# Substitutions in a minibinder against a GCN5-related N-acetyltransferase

The starting design was a helical minibinder of 64 residues, modelled against a GCN5-related N-acetyltransferase from Paenibacillaceae. All structures and outcomes described here were computed, and none was tested by experiment.

Target sequence: MSIPNLLVREAVKEDIPFLIELNDQFNGVRRSREEVETDLFNGREVIVVAVMEERVVGFACGQIYKSFCYAEHQAEITEMYIQESTRRNGLAGMMIERLEGIFNHSGVKHIKILTGNKNAKAIKTYENAGYDREDEFVFAKELK

Starting design: MYKKFLAFIRQADQQFGAAVKNGTYSEEDAEALKAEFDKEVSDEEYKGVFYRELDFYRDKAAAQ

Folding the sequences together gives this model.
């Protein structure tokens, strides 16, 4: 009876303190509660949380958008993080599946994810979830 | 109301996660749980999340 109790669900505002802490672990950025509340539920970002033994231990973020160039909506999984000590329990796959369900229900047919080309663990996770590597470059610029 | 919301999410996950896996998913069961939820939880954010939780399992069952 020691199989961990695992759950993925959409985030709610009560998750904000946990999301702030997890994001700090993820990228070293600590947002204020007020800033996160303002941003979190603006209606455009989809956020799911991974829960292990009643604790929020991870999150994933997605964006859905529409371009006049395509009939269907498109989506991107933009962030994914799981606390190191709770990895290898299948939570990344569960969060991807849940986001895909949300995206599909919204009419999305094409989903993309960006990850570093040296991040072998993330690459393996996405390949196992059925994602193929695209033959494209990503270019970025800061505006002042 | 947060604790009630979480309890319903857990119930849906346990009940319908198992039902999809076992091939026993029933829309009648999902509607019954939704009716119970509607009696107990009025928060619009929680309602949206819970209804989409039920949609997820319905869609997963249909893909089988």
């Amino acid at each position: 009876m020691s199989i961990p109790n695992l759950l993925v669900r959409e985030a709610v505002k009560e998750d904000i303190p946990f999301l702030i802490e997890l994001n700090d672990q993820f990228n070293g950025v600590r947002r204020s509660r007020e800033e996160v509340e303002t941003d979190l539920f603006n209606g455009r970002e989809v956020i799911v949380v991974a829960v292990m033994e009643e604790r929020v231990v991870g999150f994933a973020c997605g964006q859905i958008y529409k371009s006049f160039c395509y009939a269907e909506h498109q989506a991107e999984i933009t962030e994914m993080y799981i606390q190191e000590s709770t990895r290898r329990n299948g939570l990344a796959g569960m969060m991807i599946e849940r986001l895909e369900g949300i995206f599909n229900h919204s009419g999305v047919k094409h989903i993309k994810i960006l990850t570093g080309n040296k991040n072998a663990k993330a690459i393996k996770t996405y390949e196992n979830a059925g994602y193929d590597r695209e033959d494209e470059f990503v270019f970025a610029k800061e505006l002042k | 109301m947060y604790k009630k919301f979480l309890a319903f999410i857990r119930q849906a996950d346990q009940q319908f996660g198992a039902a999809v896996k076992n091939g026993t998913y029933s829309e009648e069961d999902a509607e019954a749980l939704k009716a119970e939820f509607d009696k107990e939880v009025s928060d619009e954010e929680y309602k949206g999340v819970f209804y989409r939780e039920l949609d997820f399992y319905r869609d997963k069952a249909a893909a089988q």

The binder lay with its first and third helices across a target strand running from L6 to E10. From helix 1, Y2 packed against target E14, F5 against V12, I9 against L7 and R9, and D13 against L7, while R10 formed a salt bridge with target E54. Binder D43, in a loop, paired with target K13.

On helix 3, E45 and Y46 met the target between V12 and E14, and V49 and R52 met target E10. Further along, binder E53, F56 and K60 faced a target helix carrying E97 and R98. This design served as the current lead when substitutions began.

## V49L

The V49L candidate was compared with the current lead, and its predicted binding was judged far worse. Binder V49 had packed against target E10, whereas the leucine variant could not be placed reliably on the target. Leucine is also hydrophobic but reaches further, so the space above the strand may have been too shallow for it.

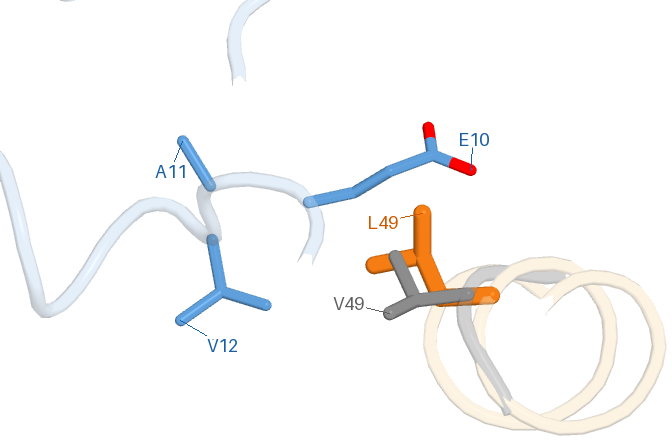
V49L beside target E10, A11 and V12, with the old side chain in gray, the new one in orange and target residues in blue. In every panel, a dashed line is a polar contact in that particular model; the text goes by what most predictions agree on, which may be fewer bonds.

## R10I

With R10I, the binder was predicted to hold the target less firmly. Binder R10 had formed a salt bridge with E54 in a target loop, while isoleucine only grazed target L7. Such marginal hydrophobic contact apparently did not repay the loss of the charge pair.

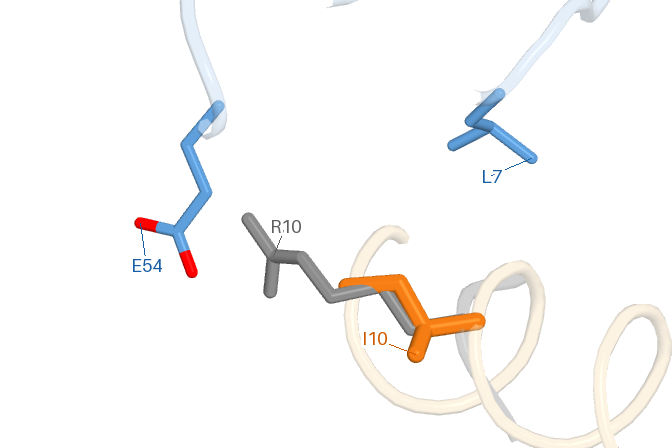
R10I with target L7 and E54.

## F56L

F56L was expected to weaken binding greatly. The ring of binder F56 had rested against target E97 and R98, and with leucine no dependable bound arrangement emerged. Long charged side chains have aliphatic stems, which a broad aromatic face probably covered better than leucine could.

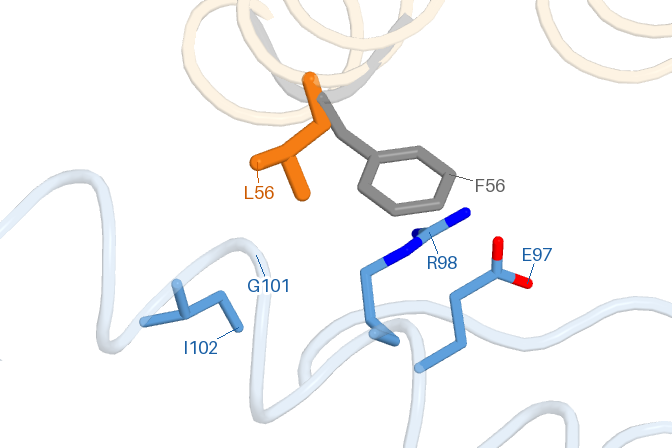
F56L with target E97, R98, G101 and I102.

## I9K

Predicted binding of the I9K candidate fell far below that of the current lead. Binder I9 had packed against target L7 and R9, and the lysine variant found no convincing position. The substitution removed a branched hydrophobic group and brought a positive charge near the target arginine, and either change could have been costly.

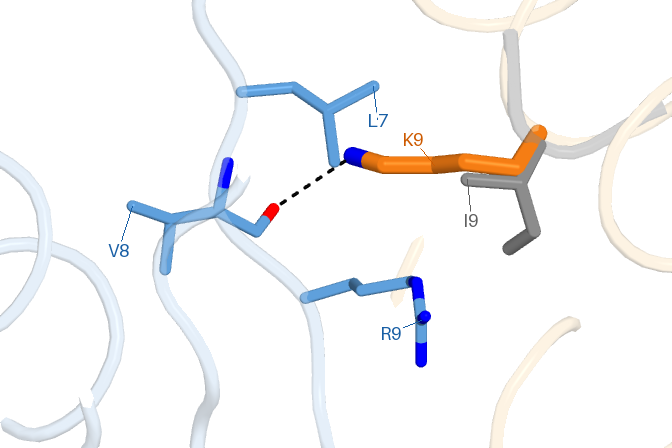
I9K with target L7, V8 and R9.

## D59E

With D59E, the modelled hold on the target was looser. Binder D59 had scarcely reached target H105, whereas the longer glutamate packed against it and formed a hydrogen bond. These contacts did not explain the decline, and they showed that an added hydrogen bond need not improve a design.

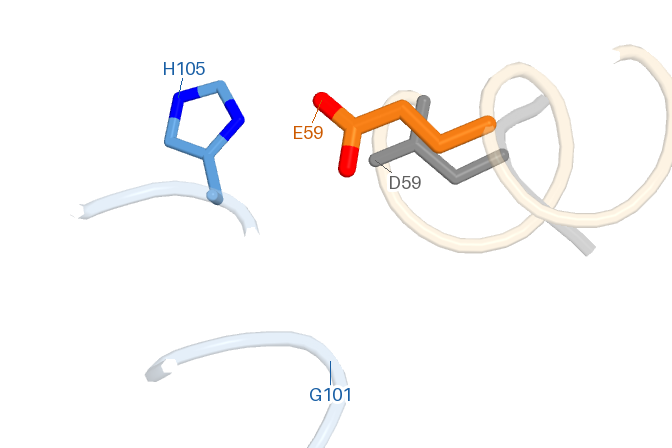
D59E with target G101 and H105.

## Y2E

Y2E was predicted to weaken binding severely. Binder Y2 had packed against target E14, and the glutamate variant yielded no trustworthy complex. A plausible reading was that it both removed the ring's packing surface and placed a negative charge near the acidic target residues E14 and D15.

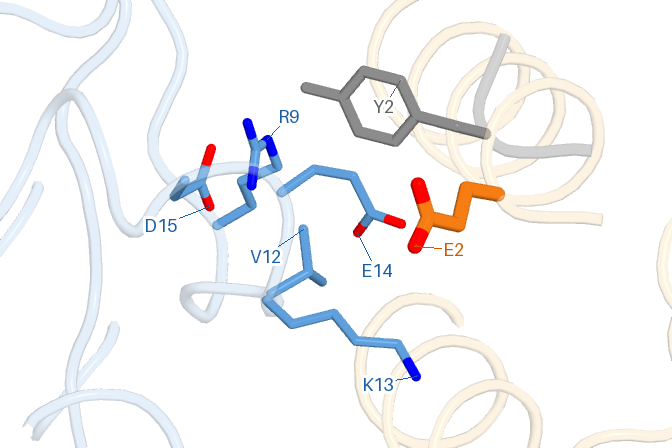
Y2E with target R9, V12, K13, E14 and D15.

## Y46L

The Y46L candidate was judged about equivalent to the current lead in predicted binding. Binder Y46 had packed against target V12 and E14 and hydrogen-bonded to E14, while leucine kept only the V12 contact. Binder Y2 and V49 also came to pack against V12, which may have offset the loss. The substitution was not retained.

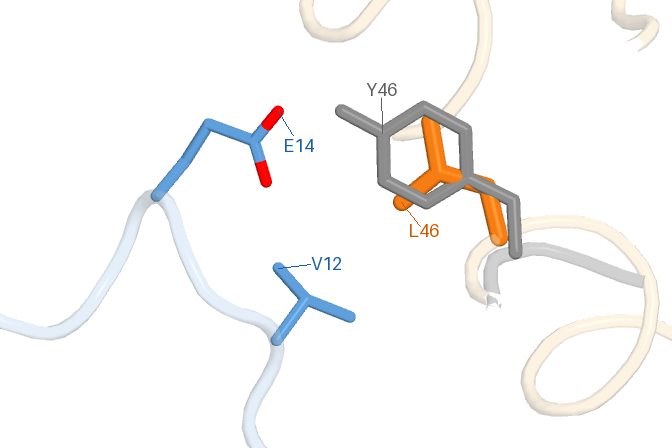
Y46L with target V12 and E14.

## E53Q

With E53Q, the binder was predicted to grip the target more firmly. Binder E53 had formed a salt bridge with target R98. Glutamine kept a hydrogen bond to R98, added one to the backbone of target V8 and packed against R9. Elsewhere, binder V49 gained contact with target V12, and binder R52 gained a backbone hydrogen bond with R98.

An amide can donate as well as accept hydrogen bonds, which probably let it link the target's strand and helix. Shedding a negative charge near target E10 may also have helped. This candidate became the current lead.

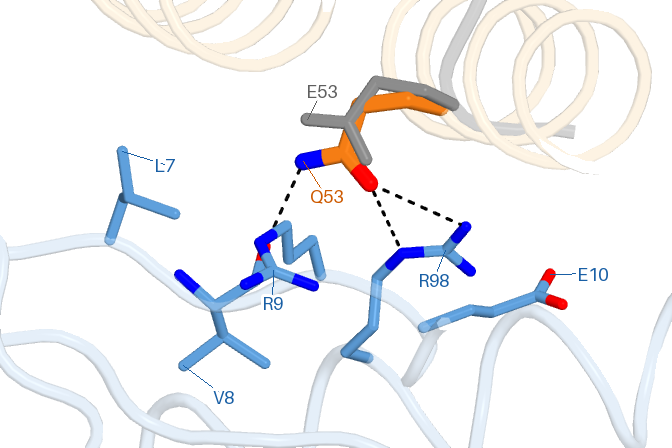
E53Q with target L7, V8, R9, E10 and R98.

## D13K

D13K, made on the E53Q lead, was expected to impair binding greatly. Binder D13 had only brushed target L7 and V8, yet the lysine variant had no reliable placement. Such light contacts did not account for the result, although the added length or reversed charge might have been unwelcome against the strand.

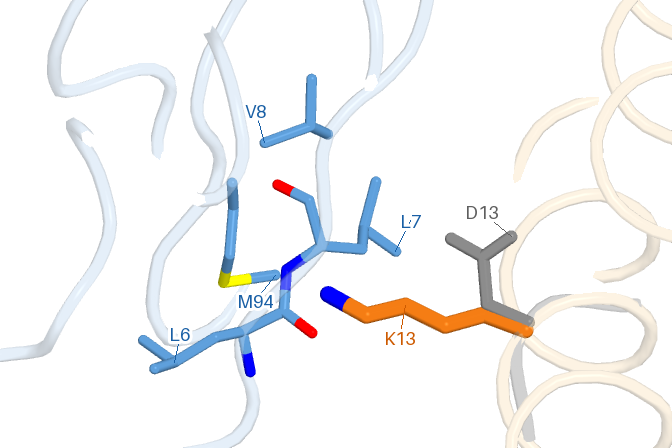
D13K laid onto the earlier design's pose, with target L6, L7, V8 and M94.

## I9K with Q53 present

I9K was assessed again, now against the E53Q lead, and its predicted binding was once more far worse. Binder I9 still packed against target L7 and R9, and lysine again left the complex uncertain. The improvement on helix 3 evidently could not compensate for a charge at this hydrophobic contact.

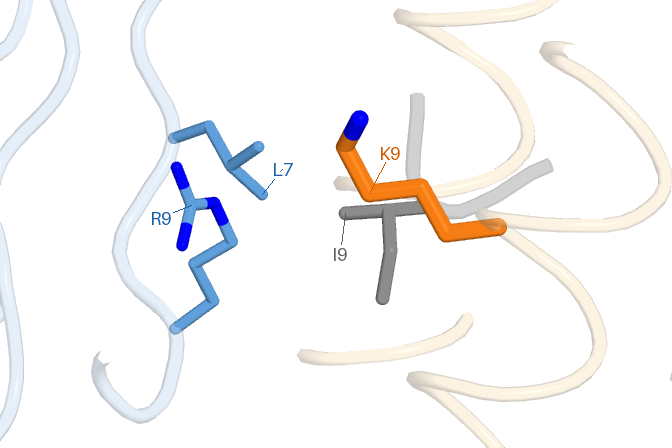
I9K with target L7 and R9.

## Q53H

With Q53H, the binder held the target about as firmly in the model. Histidine kept the packing against target R9 but lost glutamine's hydrogen bonds to the V8 backbone and R98. The backbone hydrogen bond between binder R52 and target R98 also disappeared, while binder Y2 gained a hydrogen bond to target R9.

The lost bonds therefore seemed dispensable, and a polar, largely neutral side chain lying on R9 may have mattered more. Glutamine remained in the current lead.

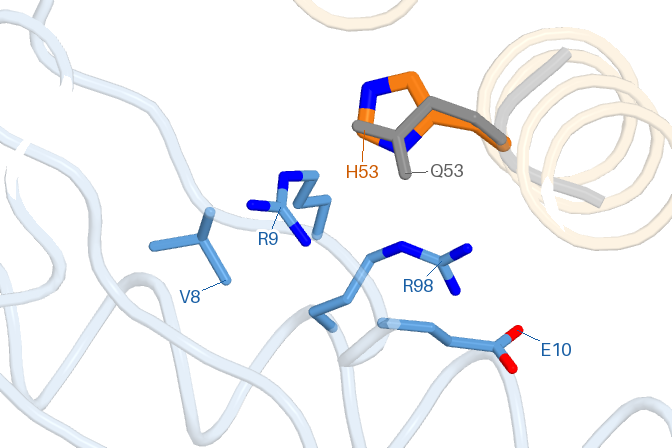
Q53H with target V8, R9, E10 and R98.

## Q53I

Q53I was predicted to weaken binding sharply. In place of glutamine's contacts with target V8, R9 and R98, isoleucine gave no credible bound arrangement. Unlike glutamate, glutamine and histidine, it is nonpolar and branches next to the backbone, so it may have crowded the site or buried polar target groups without a partner.

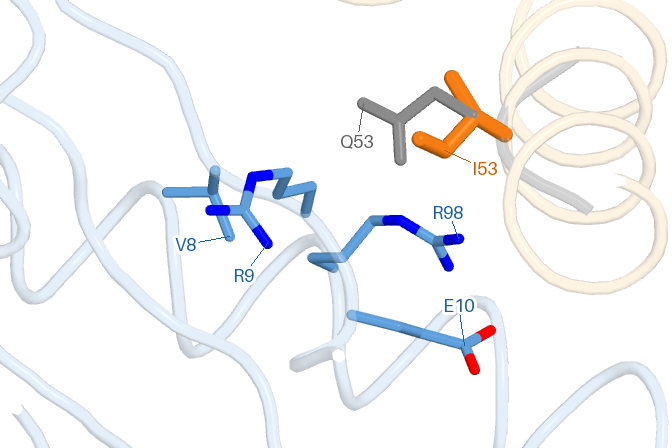
Q53I laid onto the earlier design's pose, with target V8, R9, E10 and R98.

## F56L with Q53 present

Set against the E53Q lead, F56L was again judged far worse in predicted binding. The packing of binder F56 against target E97 and R98 gave way to an unresolved complex. The same result in both backgrounds suggested that hydrophobicity alone was insufficient here and that the ring's size or shape mattered.

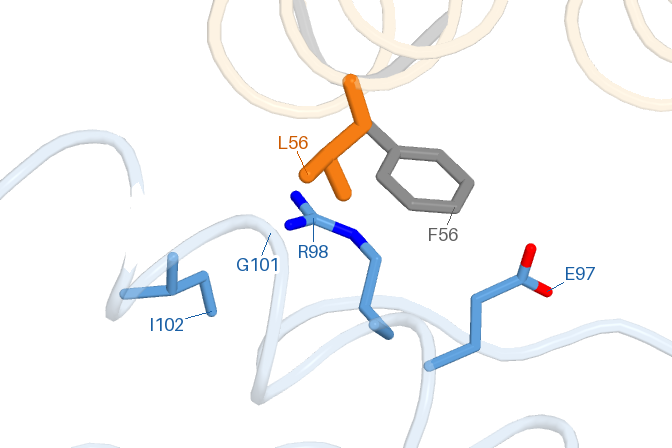
F56L laid onto the earlier design's pose, with target E97, R98, G101 and I102.

## L6W

With L6W, the predicted hold on the target was much weaker. Binder L6 had made only glancing contact with target R9, and the tryptophan variant could not be positioned with confidence. A light contact did not necessarily mean spare room, and the indole may have crowded the target or neighbouring binder residues.

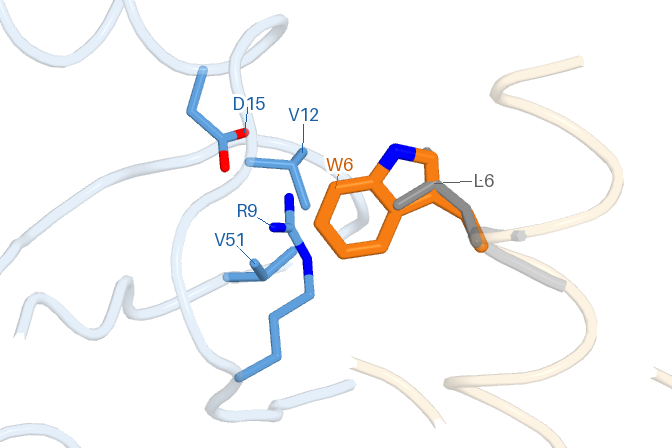
Binder L6W laid onto the earlier design's pose, with target R9, V12, D15 and V51.

## G48Q

G48Q was expected to weaken binding. Neither glycine nor glutamine at this helix 3 position touched the target consistently. Elsewhere, binder Y2 gained hydrogen bonds to target R9 and D15, and binder L6 packed against R9. These gains left the poorer result unexplained.

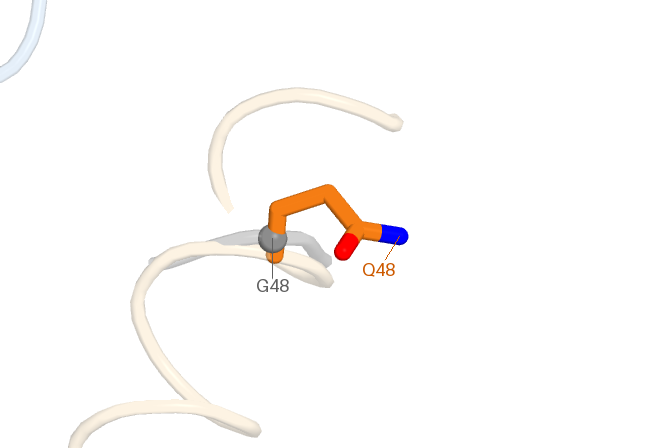
G48Q, with no target residue close enough to be drawn.

## Y46V

The Y46V candidate was rated about level with the current lead in predicted binding. Valine gave up tyrosine's contacts with target V12 and E14 and made no lasting ones of its own. Binder E45 lost its V12 packing and its hydrogen bond to the target K13 backbone, but also escaped the like charge of E14.

Binder Y2 meanwhile gained packing against target V12 and a hydrogen bond to D15. As with leucine, nearby adjustments seemed to make up for the missing tyrosine. The current lead was unchanged.

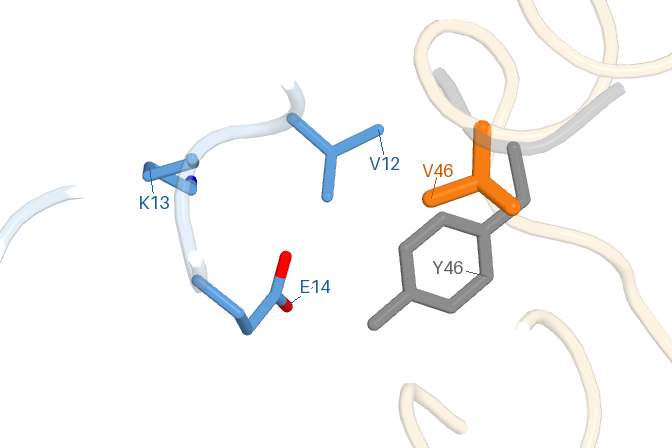
Y46V with target V12, K13 and E14.

## Y46K

With Y46K, the binder was computed to hold the target more firmly. Lysine replaced tyrosine's packing and hydrogen bond with a salt bridge to target E14. Binder Y2 gained contacts with target V12 and D15, while binder E45 lost its salt bridge to target K13.

Valine had produced the same Y2 contacts without an improvement, so the new charge pair was the likelier cause. Lysine may also have eased repulsion between binder E45 and target E14. This candidate, carrying Y46K/E53Q, became the current lead.

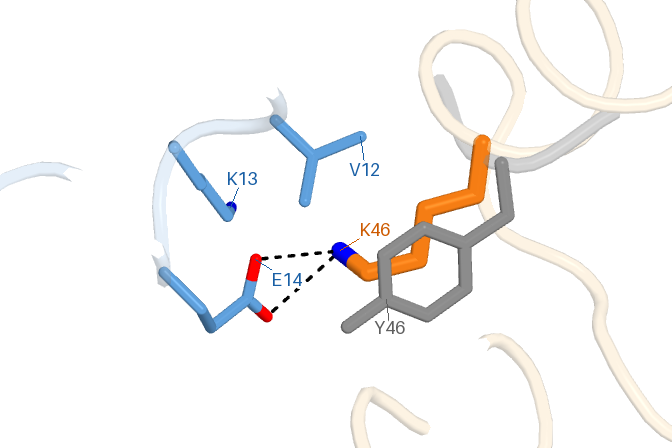
Y46K with target V12, K13 and E14.

## R52Y

R52Y, made on the Y46K/E53Q lead, was predicted to reduce binding greatly. Binder R52 had formed a salt bridge with target E10, and the tyrosine variant settled into no reliable complex. A rigid, neutral ring could not supply that charge pair and may also have fitted poorly.

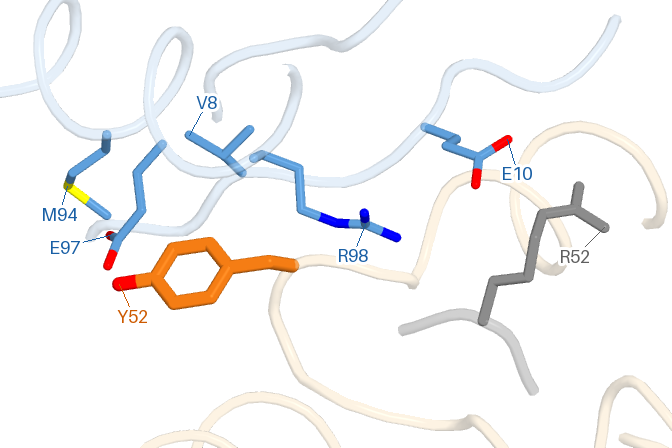
R52Y laid onto the earlier design's pose, with target V8, E10, M94, E97 and R98.

## Q53V

The Q53V candidate was judged far worse than the current lead in predicted binding. Glutamine had engaged target V8, R9 and R98, whereas valine left the binder's position in doubt. Since valine is smaller than isoleucine and fared similarly, their shared branching or lack of polarity was a likelier cause than overall size.

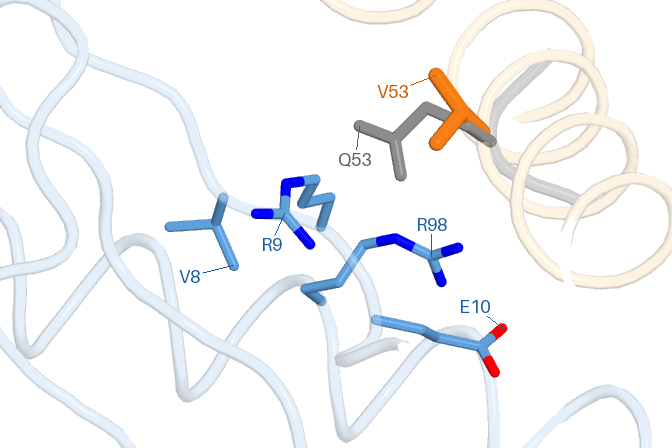
Q53V laid onto the earlier design's pose, with target V8, R9, E10 and R98.

## The final design

The best design carried Y46K/E53Q. Its predicted binding was far better than that of the starting design, and its interface was modelled with confidence.

Final design: MYKKFLAFIRQADQQFGAAVKNGTYSEEDAEALKAEFDKEVSDEEKKGVFYRQLDFYRDKAAAQ

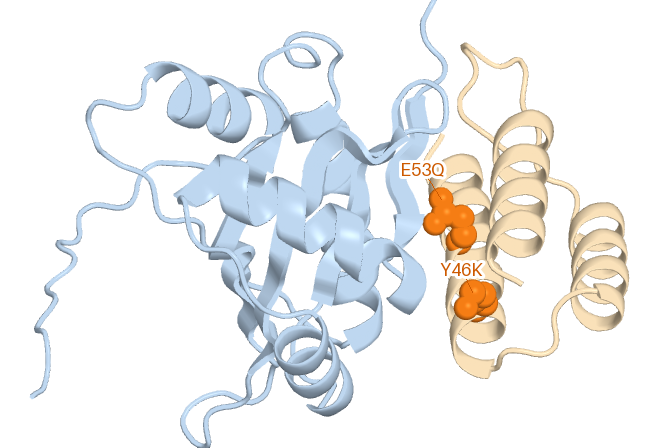
The final complex, with the target in pale blue, the binder in pale orange and the side chains that differ from the start as orange spheres.

## What the target asked of a binder

The predictions favored close-fitting hydrophobic side chains over the target strand, with binder I9 on L7 and R9 and binder V49 on E10 and V12. They favored aromatic rings at binder Y2, against target V12 and E14, and at F56, against E97 and R98. Binder position 53 did best with a polar, neutral side chain, either glutamine or histidine.

Positive charges were favored opposite the target's acidic residues, with binder R10 facing E54, K46 facing E14 and R52 facing E10. Binder K60 also paired with target E97, and F5 packed against R9 and V12, although neither was varied.

The changes to avoid, by these predictions, were extra bulk at binder positions 6 and 49, lysine at 9 or 13, glutamate at 2, leucine at 56, isoleucine or valine at 53, and loss of the arginines at 10 and 52. Glutamine at 48 and glutamate at 59 were also disfavored despite new contacts, so added contacts alone were a poor guide to predicted binding.